Tuning a minibinder against the mannose-specific IIA component

The target is the mannose-specific IIA component of the bacterial phosphotransferase system (PTS), which couples sugar uptake to phosphorylation. The site considered here combines a largely hydrophobic surface of helices and adjoining loops with an acidic C-terminal tail that ends in phenylalanine.

Target sequence: MIAILLVSHGTYATAMLDTARMILGPQEQAVAVGLTADESPDQLRAELVRAMESFQGTELLVLTDITSGTPFNTVVALSGQYPFRHLTGVNLPLLIETLICRQFVPMEELIKSLLEKAPDTFVDVDGKFGESRDGGEDWEEDGF

The starting design is a 64-residue minibinder: MKDFKFTKEQRKQLKKLAKEYLKNGPVTAEEVKKFLEENMPDHVSDEAIVAALRIIAEYRIRNR

The predicted pose of the binder on its target:
Amino acid sequence: MIAILLVSHGTYATAMLDTARMILGPQEQAVAVGLTADESPDQLRAELVRAMESFQGTELLVLTDITSGTPFNTVVALSGQYPFRHLTGVNLPLLIETLICRQFVPMEELIKSLLEKAPDTFVDVDGKFGESRDGGEDWEEDGF
Amino acid sequence: MKDFKFTKEQRKQLKKLAKEYLKNGPVTAEEVKKFLEENMPDHVSDEAIVAALRIIAEYRIRNR
Repeated sequence: MIAILLVSHGTYATAMLDTARMILGPQEQAVAVGLTADESPDQLRAELVRAMESFQGTELLVLTDITSGTPFNTVVALSGQYPFRHLTGVNLPLLIETLICRQFVPMEELIKSLLEKAPDTFVDVDGKFGESRDGGEDWEEDGF
Repeated sequence: MKDFKFTKEQRKQLKKLAKEYLKNGPVTAEEVKKFLEENMPDHVSDEAIVAALRIIAEYRIRNR
């Protein structure tokens, strides 16, 4: 099972993981770390190192909130010292898909599938469903 | 992972499982596999289990 380390500014990582657990139930080998306003980059780094070391013997996928900023930069800096893969710009649909699929696929297949899914997770609802309103059909149930 | 698709009736059965049997409990691969073995024994695979987990998650999102 691929371990997940979710890292963000503020409470975003914690809130997303809590939300995913509401939907999927308890999730092992999944940890969220948030940078608080009072934390330095060195304090965040120490927290991330502790989390990464808690996943010994397991492949690690790190998910960050946005490109650039202290969470992203700290993870990039650690990539020379710890083995992991890193995706940025995570949202709730991508996290849910990660937590389901990490049990069944190797790292490269997981990353590929998440990159393929990502464009479908941020949707102009009026654009996507506007054509079918005039047609009278219901929305698809197997969306994100 | 290969794409797997359930029929309309099989999707209805999975939604019923989510509603009546699992409720707020953990959605585990083992419980989904057991359900597939009992109700759809010719189609038990990792692809089918993943597809079923997605359907159950979608159901919970819509009904919570």

Every structure and every effect on binding described here is computed, with nothing measured in the lab. Each mutant is built on the running best and compared with it, and its changes are kept only if it does better.

1. Is the Arg64Leu mutant predicted to bind more tightly or more loosely than the starting design? Result: more tightly, and it becomes the running best. The starting design cannot be placed reliably on the target, whereas the mutant rests its last residue, Leu64, against target Met22. Replacing a charged side chain with a hydrophobic one plausibly suits this nonpolar neighbour.

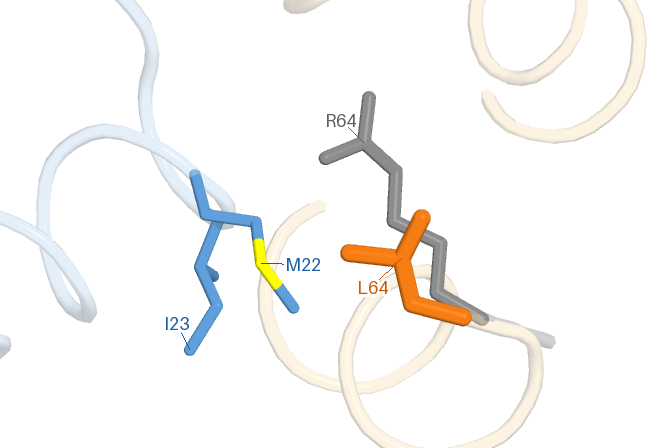
Arg64Leu beside target Met22 and Ile23, with the old side chain in gray, the new one in orange and target residues in blue. Throughout, dashed lines are the polar contacts of just the one model drawn; the text goes by what most predictions agree on, which may be fewer bonds.

2. If we introduce Lys15Gln, should we expect the binder to improve? Result: no, expect no meaningful change. Lys15, in the binder's first helix, lies against target Phe144, while glutamine finds no lasting partner. That contact appears to be worth little, and the running best keeps its lysine.

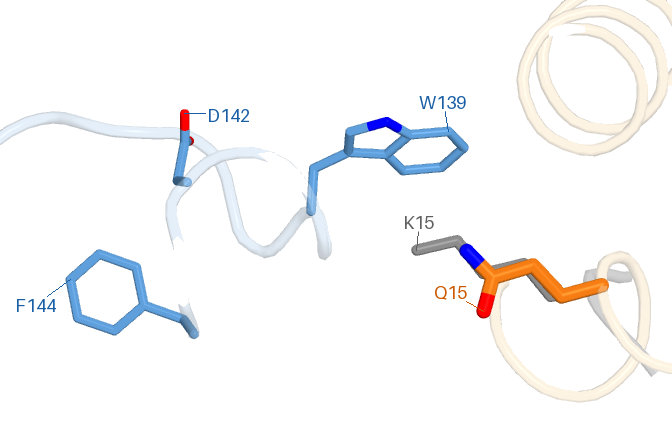
Lys15Gln with target Trp139, Asp142 and Phe144.

3. Which word fits the predicted binding of Lys15Arg + Arg62Ala, stronger or weaker? Result: neither, it is about equal, so the pair is dropped. Binder position 15 trades its contact with target Phe144 for a light brush with Glu141. In the binder's third helix, Arg62 only grazes Phe144, so alanine has little to lose there.

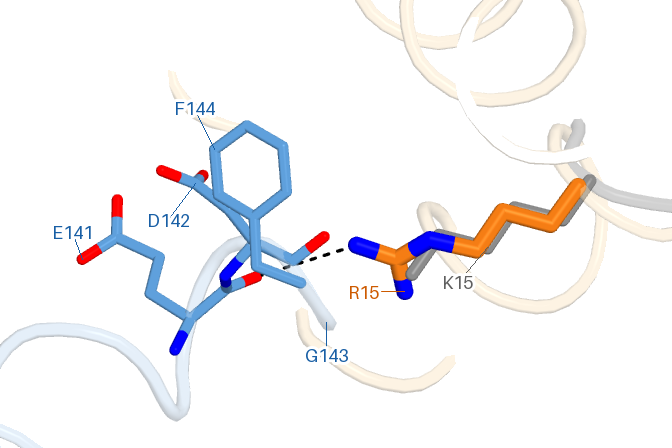
Lys15Arg with target Glu141, Asp142, Gly143 and Phe144.

4. Is predicted binding lost, kept or gained with Arg11Tyr + Leu53Gly? Result: it declines, and the mutant no longer has a dependable position on the target. In the running best, binder Arg11 skims target Asp142 and Phe144, and Leu53 in the third helix sits against target Ile100 and Phe104. Glycine removes that hydrophobic side chain and can loosen a helix, making it a reasonable suspect, although the two changes cannot be separated here.

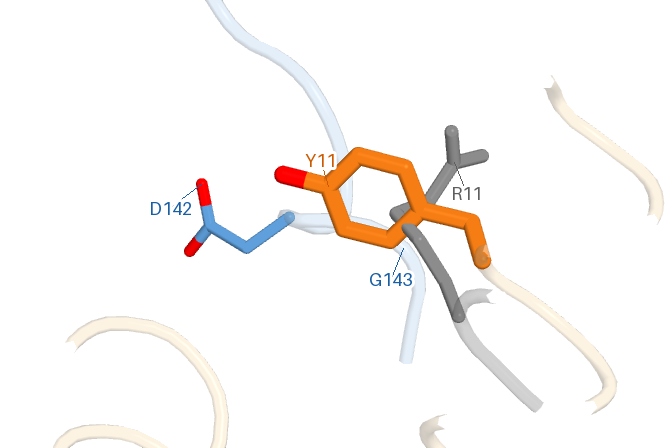
Arg11Tyr with target Asp142 and Gly143.

5. Relative to the running best, would Lys16Asp be expected to raise or lower binding? Result: neither, it would likely leave binding unchanged. This first-helix position makes no sustained contact with the target as either lysine or aspartate, which may be why even a charge reversal passes unnoticed.

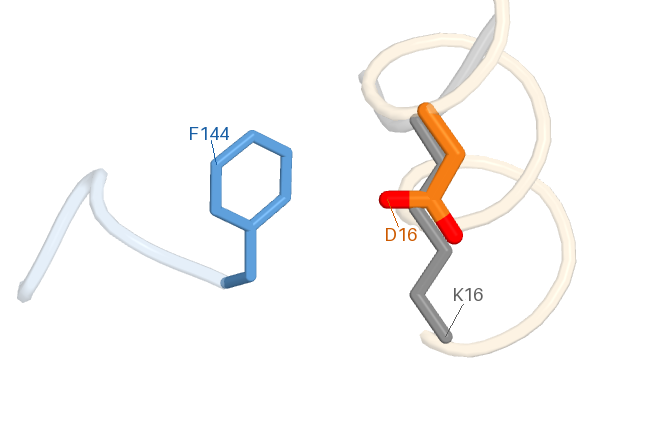
Lys16Asp with target Phe144.

6. Is Lys15His expected to enhance or reduce affinity? Result: it is expected to do neither. Like glutamine, histidine gives up the contact between binder Lys15 and target Phe144 and makes no stable replacement. The running best still carries only Arg64Leu.

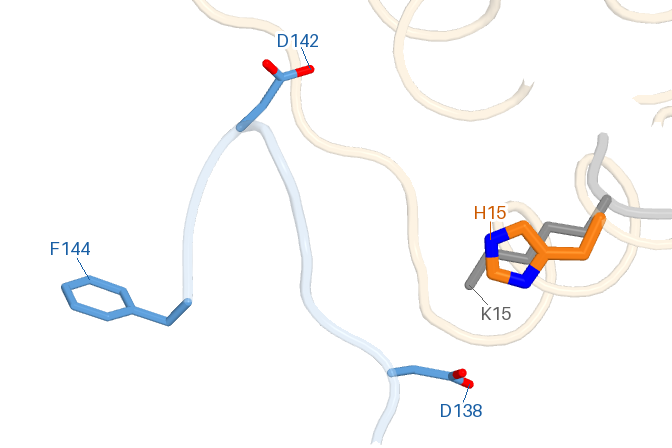
Lys15His with target Asp138, Asp142 and Phe144.

7. Does Pro26Ala give tighter or looser modelled binding than the running best? Result: tighter, and the change is carried forward. Binder Pro26, in a loop, touches target Leu24 and Gly25, while alanine keeps only Leu24. The contacts do not explain the gain, though the loop may settle more comfortably without proline's constraint on its backbone.

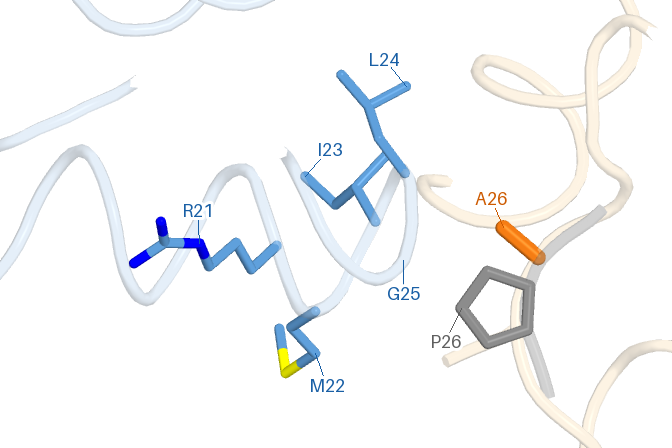
Pro26Ala with target Arg21, Met22, Ile23, Leu24 and Gly25.

8. Should we expect an improvement from Val50Ile + Ile55Val? Result: no, expect much the same binding, so neither change is kept. Both sit in the binder's third helix. Position 50 gains a carbon and stays against target Phe104, while position 55 loses one and lets go of target Phe144. The effects could both be small, or they could cancel.

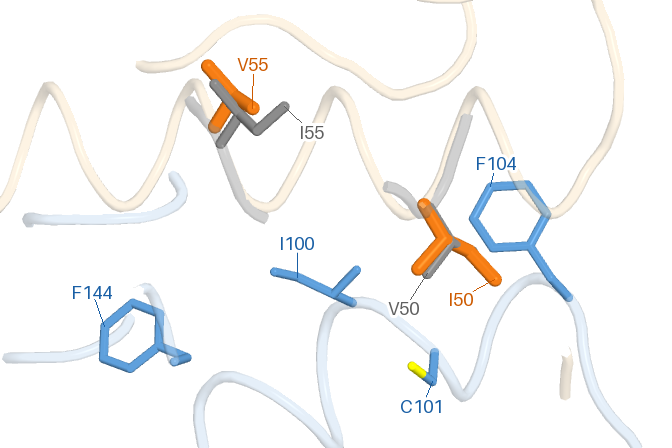
Val50Ile + Ile55Val with target Ile100, Cys101, Phe104 and Phe144.

9. Is the computed binding of Asp46Leu stronger or weaker? Result: weaker. Binder position 46, in the third helix, meets target Phe104 with either side chain, so the contacts leave the decline unexplained. Leucine might look like the more natural partner for an aromatic ring, but aspartate often stabilizes the beginning of a helix, and a small polar residue may serve the binder's own fold better here.

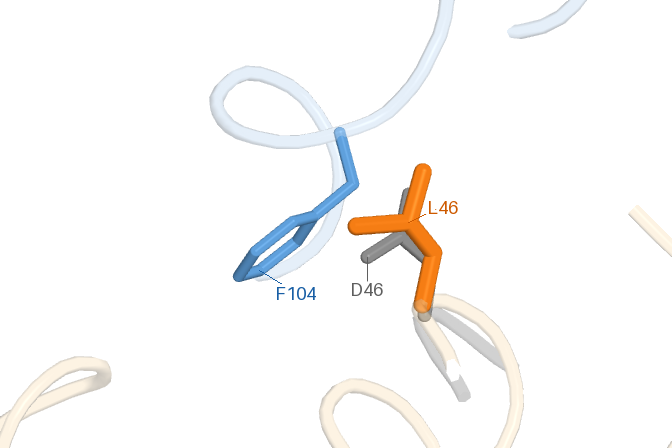
Asp46Leu with target Phe104.

10. Is predicted binding lost, kept or gained with Leu53Ile? Result: it declines, and leucine stays. Binder Ile53 still reaches target Ile100 and Phe104, but elsewhere binder Ala26 parts from target Leu24. Isoleucine has the same atoms as leucine and branches closer to the backbone, a difference in shape that may shift how the whole binder sits.

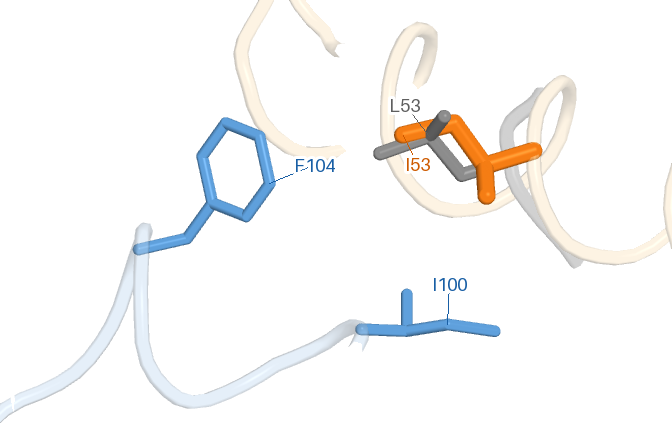
Leu53Ile with target Ile100 and Phe104.

11. Would Glu58Ala be expected to raise or lower binding? Result: raise it, most likely, and this mutant becomes the running best. Glu58, in the binder's third helix, lies against target Phe144, whereas alanine meets target Asp142 and Gly143. Binder Arg11 and Lys15 now form salt bridges with Asp142, and binder Ala57 picks up Phe144. A likely reading is that removing a negative charge and some bulk lets the acidic tail settle against the binder.

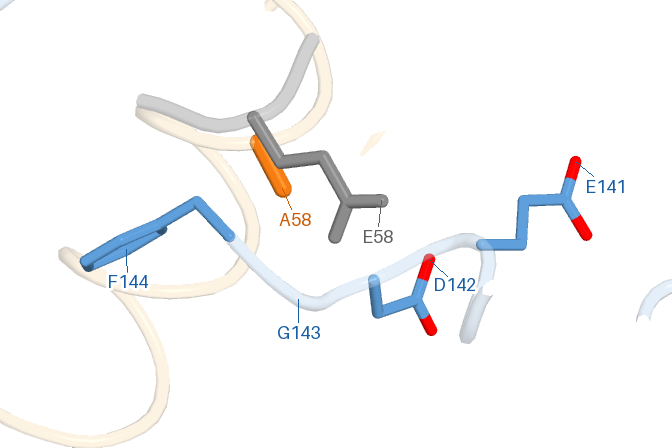
Glu58Ala with target Glu141, Asp142, Gly143 and Phe144.

12. Is Lys15Arg + Leu53Phe expected to enhance or reduce affinity? Result: it is expected to reduce it. Binder Arg15 preserves the salt bridge to target Asp142. Leu53 at this stage touches only target Ile100, while Phe53 also reaches Phe104, and binder Arg62 gains a hydrogen bond to the backbone of target Glu140. These added contacts do not account for a decline. Given the result with isoleucine, a poor fit at position 53 is plausible, but this pair does not isolate it.

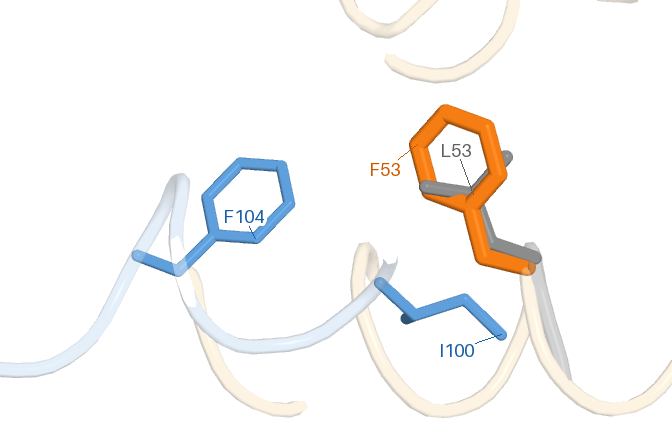
Leu53Phe with target Ile100 and Phe104.

13. Is Lys15Arg + Ile49Met + Val50Ile predicted to bind more tightly or more loosely than the running best? Result: more tightly, and all three changes are kept. Binder Arg15 holds on to target Asp142 while also lying along Glu141 and forming a salt bridge with it. In the third helix, Met49 maintains the contact with target Phe104, and Ile50 spans Phe104 and, newly, Cys101. Binder Met1 also comes to rest on target Glu109. Charge pairing and fuller packing could both contribute, so no single change gets the credit.

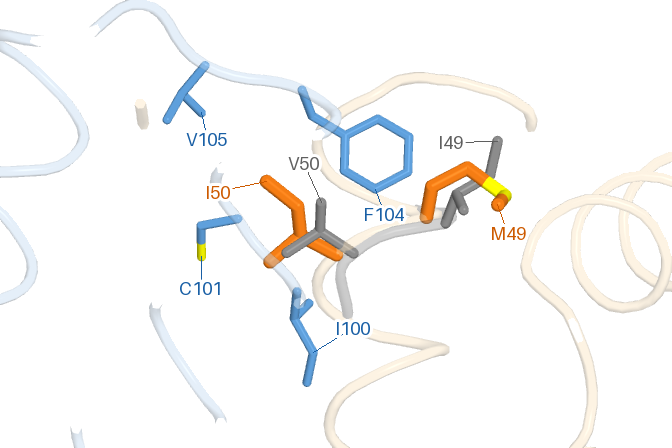
Ile49Met + Val50Ile with target Ile100, Cys101, Phe104 and Val105.

14. If we introduce Asp46Asn, should we expect a better binder? Result: no, expect no real difference. Asparagine stays against target Phe104, and binder Met1 loses a backbone hydrogen bond to target Glu109 at no evident cost. Set beside the leucine result, this suggests that small size or polarity matters more than charge at position 46.

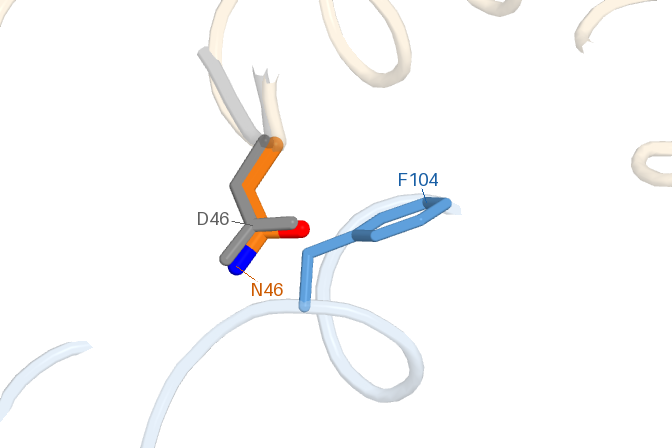
Asp46Asn with target Phe104.

15. Stronger or weaker: which describes the predicted binding of Lys16Ala? Result: neither, it is about equal. Binder position 16 has no regular partner on the target before or after the change. This agrees with the aspartate mutant, and the lysine stays.

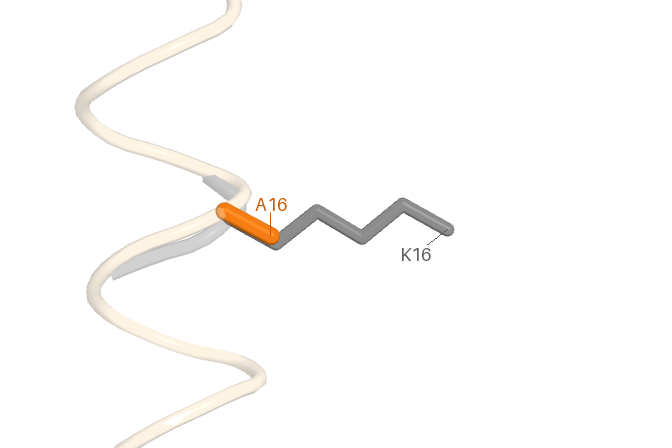
Lys16Ala, with no target residue near enough to be drawn.

16. Is predicted binding lost, kept or gained with Met1Leu + Arg15Glu? Result: it is preserved, and the running best stands. At the binder's N terminus, leucine copies methionine's contacts with target Val105 and Glu109, including the backbone hydrogen bond. Glu15 gives up the salt bridges to target Glu141 and Asp142, while binder Ile55 and Arg62 stop resting on Asp142 and Glu141, respectively. Unless leucine compensates, the bridges from position 15 matter less than their appearance suggests.

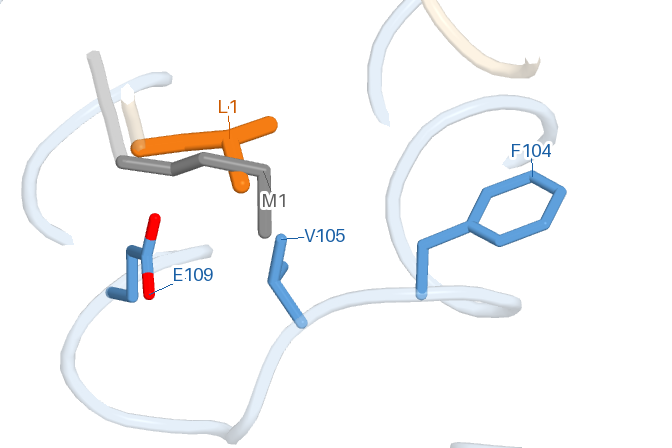
Met1Leu with target Phe104, Val105 and Glu109.

17. Relative to the running best, would Gly25Pro + Ala48Met be expected to raise or lower binding? Result: raise it, most likely, and both changes are carried forward. Binder Gly25, in a loop, has no persistent target contact, and proline only brushes the target's own Pro26. Position 48, in the third helix, has none with either side chain. Contacts therefore explain little. A stiffer loop or a better-packed binder could help, but neither change is tested alone.

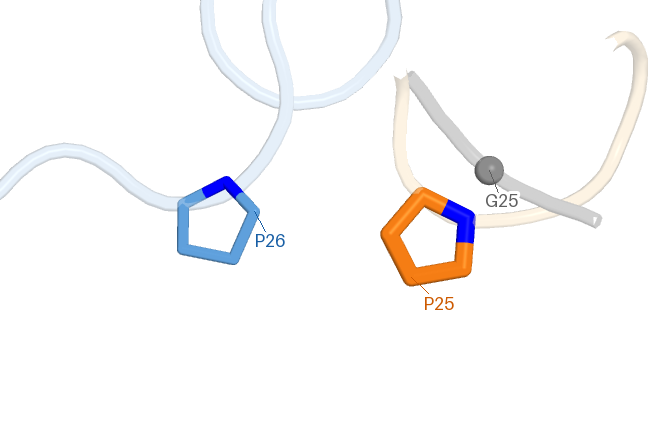
Binder Gly25Pro with target Pro26.

18. Is Ala57Val expected to be affinity-enhancing or affinity-reducing? Result: it is expected to be reducing, so alanine stays. Ala57, in the binder's third helix, touches target Phe144, and valine adds target Leu24 and Ile100. Meanwhile, binder Leu64 shifts from target Met22 to Ile23. The larger, branched side chain may crowd a snug spot and nudge the end of the helix aside.

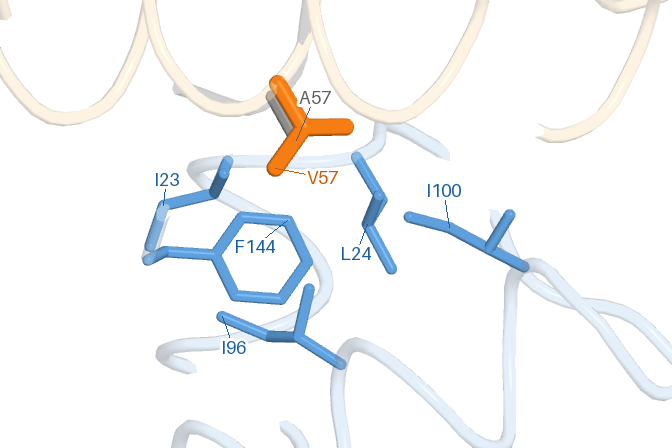
Ala57Val with target Ile23, Leu24, Ile96, Ile100 and Phe144.

The best design overall is mutant 17, which carries Lys15Arg + Gly25Pro + Pro26Ala + Ala48Met + Ile49Met + Val50Ile + Glu58Ala + Arg64Leu. It is predicted to bind far better than the start, and its interface is modelled with confidence.

Final sequence: MKDFKFTKEQRKQLRKLAKEYLKNPAVTAEEVKKFLEENMPDHVSDEMMIAALRIIAAYRIRNL

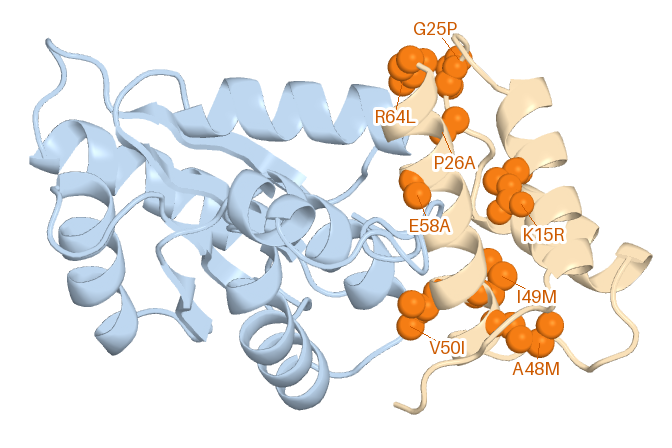
The whole final complex, with the target in pale blue, the binder in pale orange and side chains that differ from the start as orange spheres.

What does this target want from a binder? The predictions favor an interface carried by the third helix, with well-fitted hydrophobic side chains. Binder Met49, Ile50 and Leu53 gather around target Phe104, with Ile50 also reaching Cys101 and Leu53 reaching Ile100. Further along, binder Ile61 meets target Ile23 and Phe144, and leucine is favored over arginine at position 64, beside target Met22. In the binder's loop, alanine is favored over proline at position 26, beside target Leu24.

Along the acidic tail, the predictions favor small, uncharged residues at binder positions 57 and 58. Arginines supply polar contacts around them: binder Arg11 and Arg15 pair with the tail's acids, Arg54 pairs with target Glu97, and Arg60 and Arg62 hydrogen-bond to the target's backbone. Position 15 nevertheless tolerates many side chains, as does 16, and Arg54 and Arg60 remain untested.

The changes to avoid, by these predictions, are a return to glutamate at binder position 58, valine at 57, leucine in place of a small polar residue at 46, and replacing Leu53, where even isoleucine fares worse. Fit appears to matter more than extra contact, since a side chain can touch more of this target and still lower the expected binding.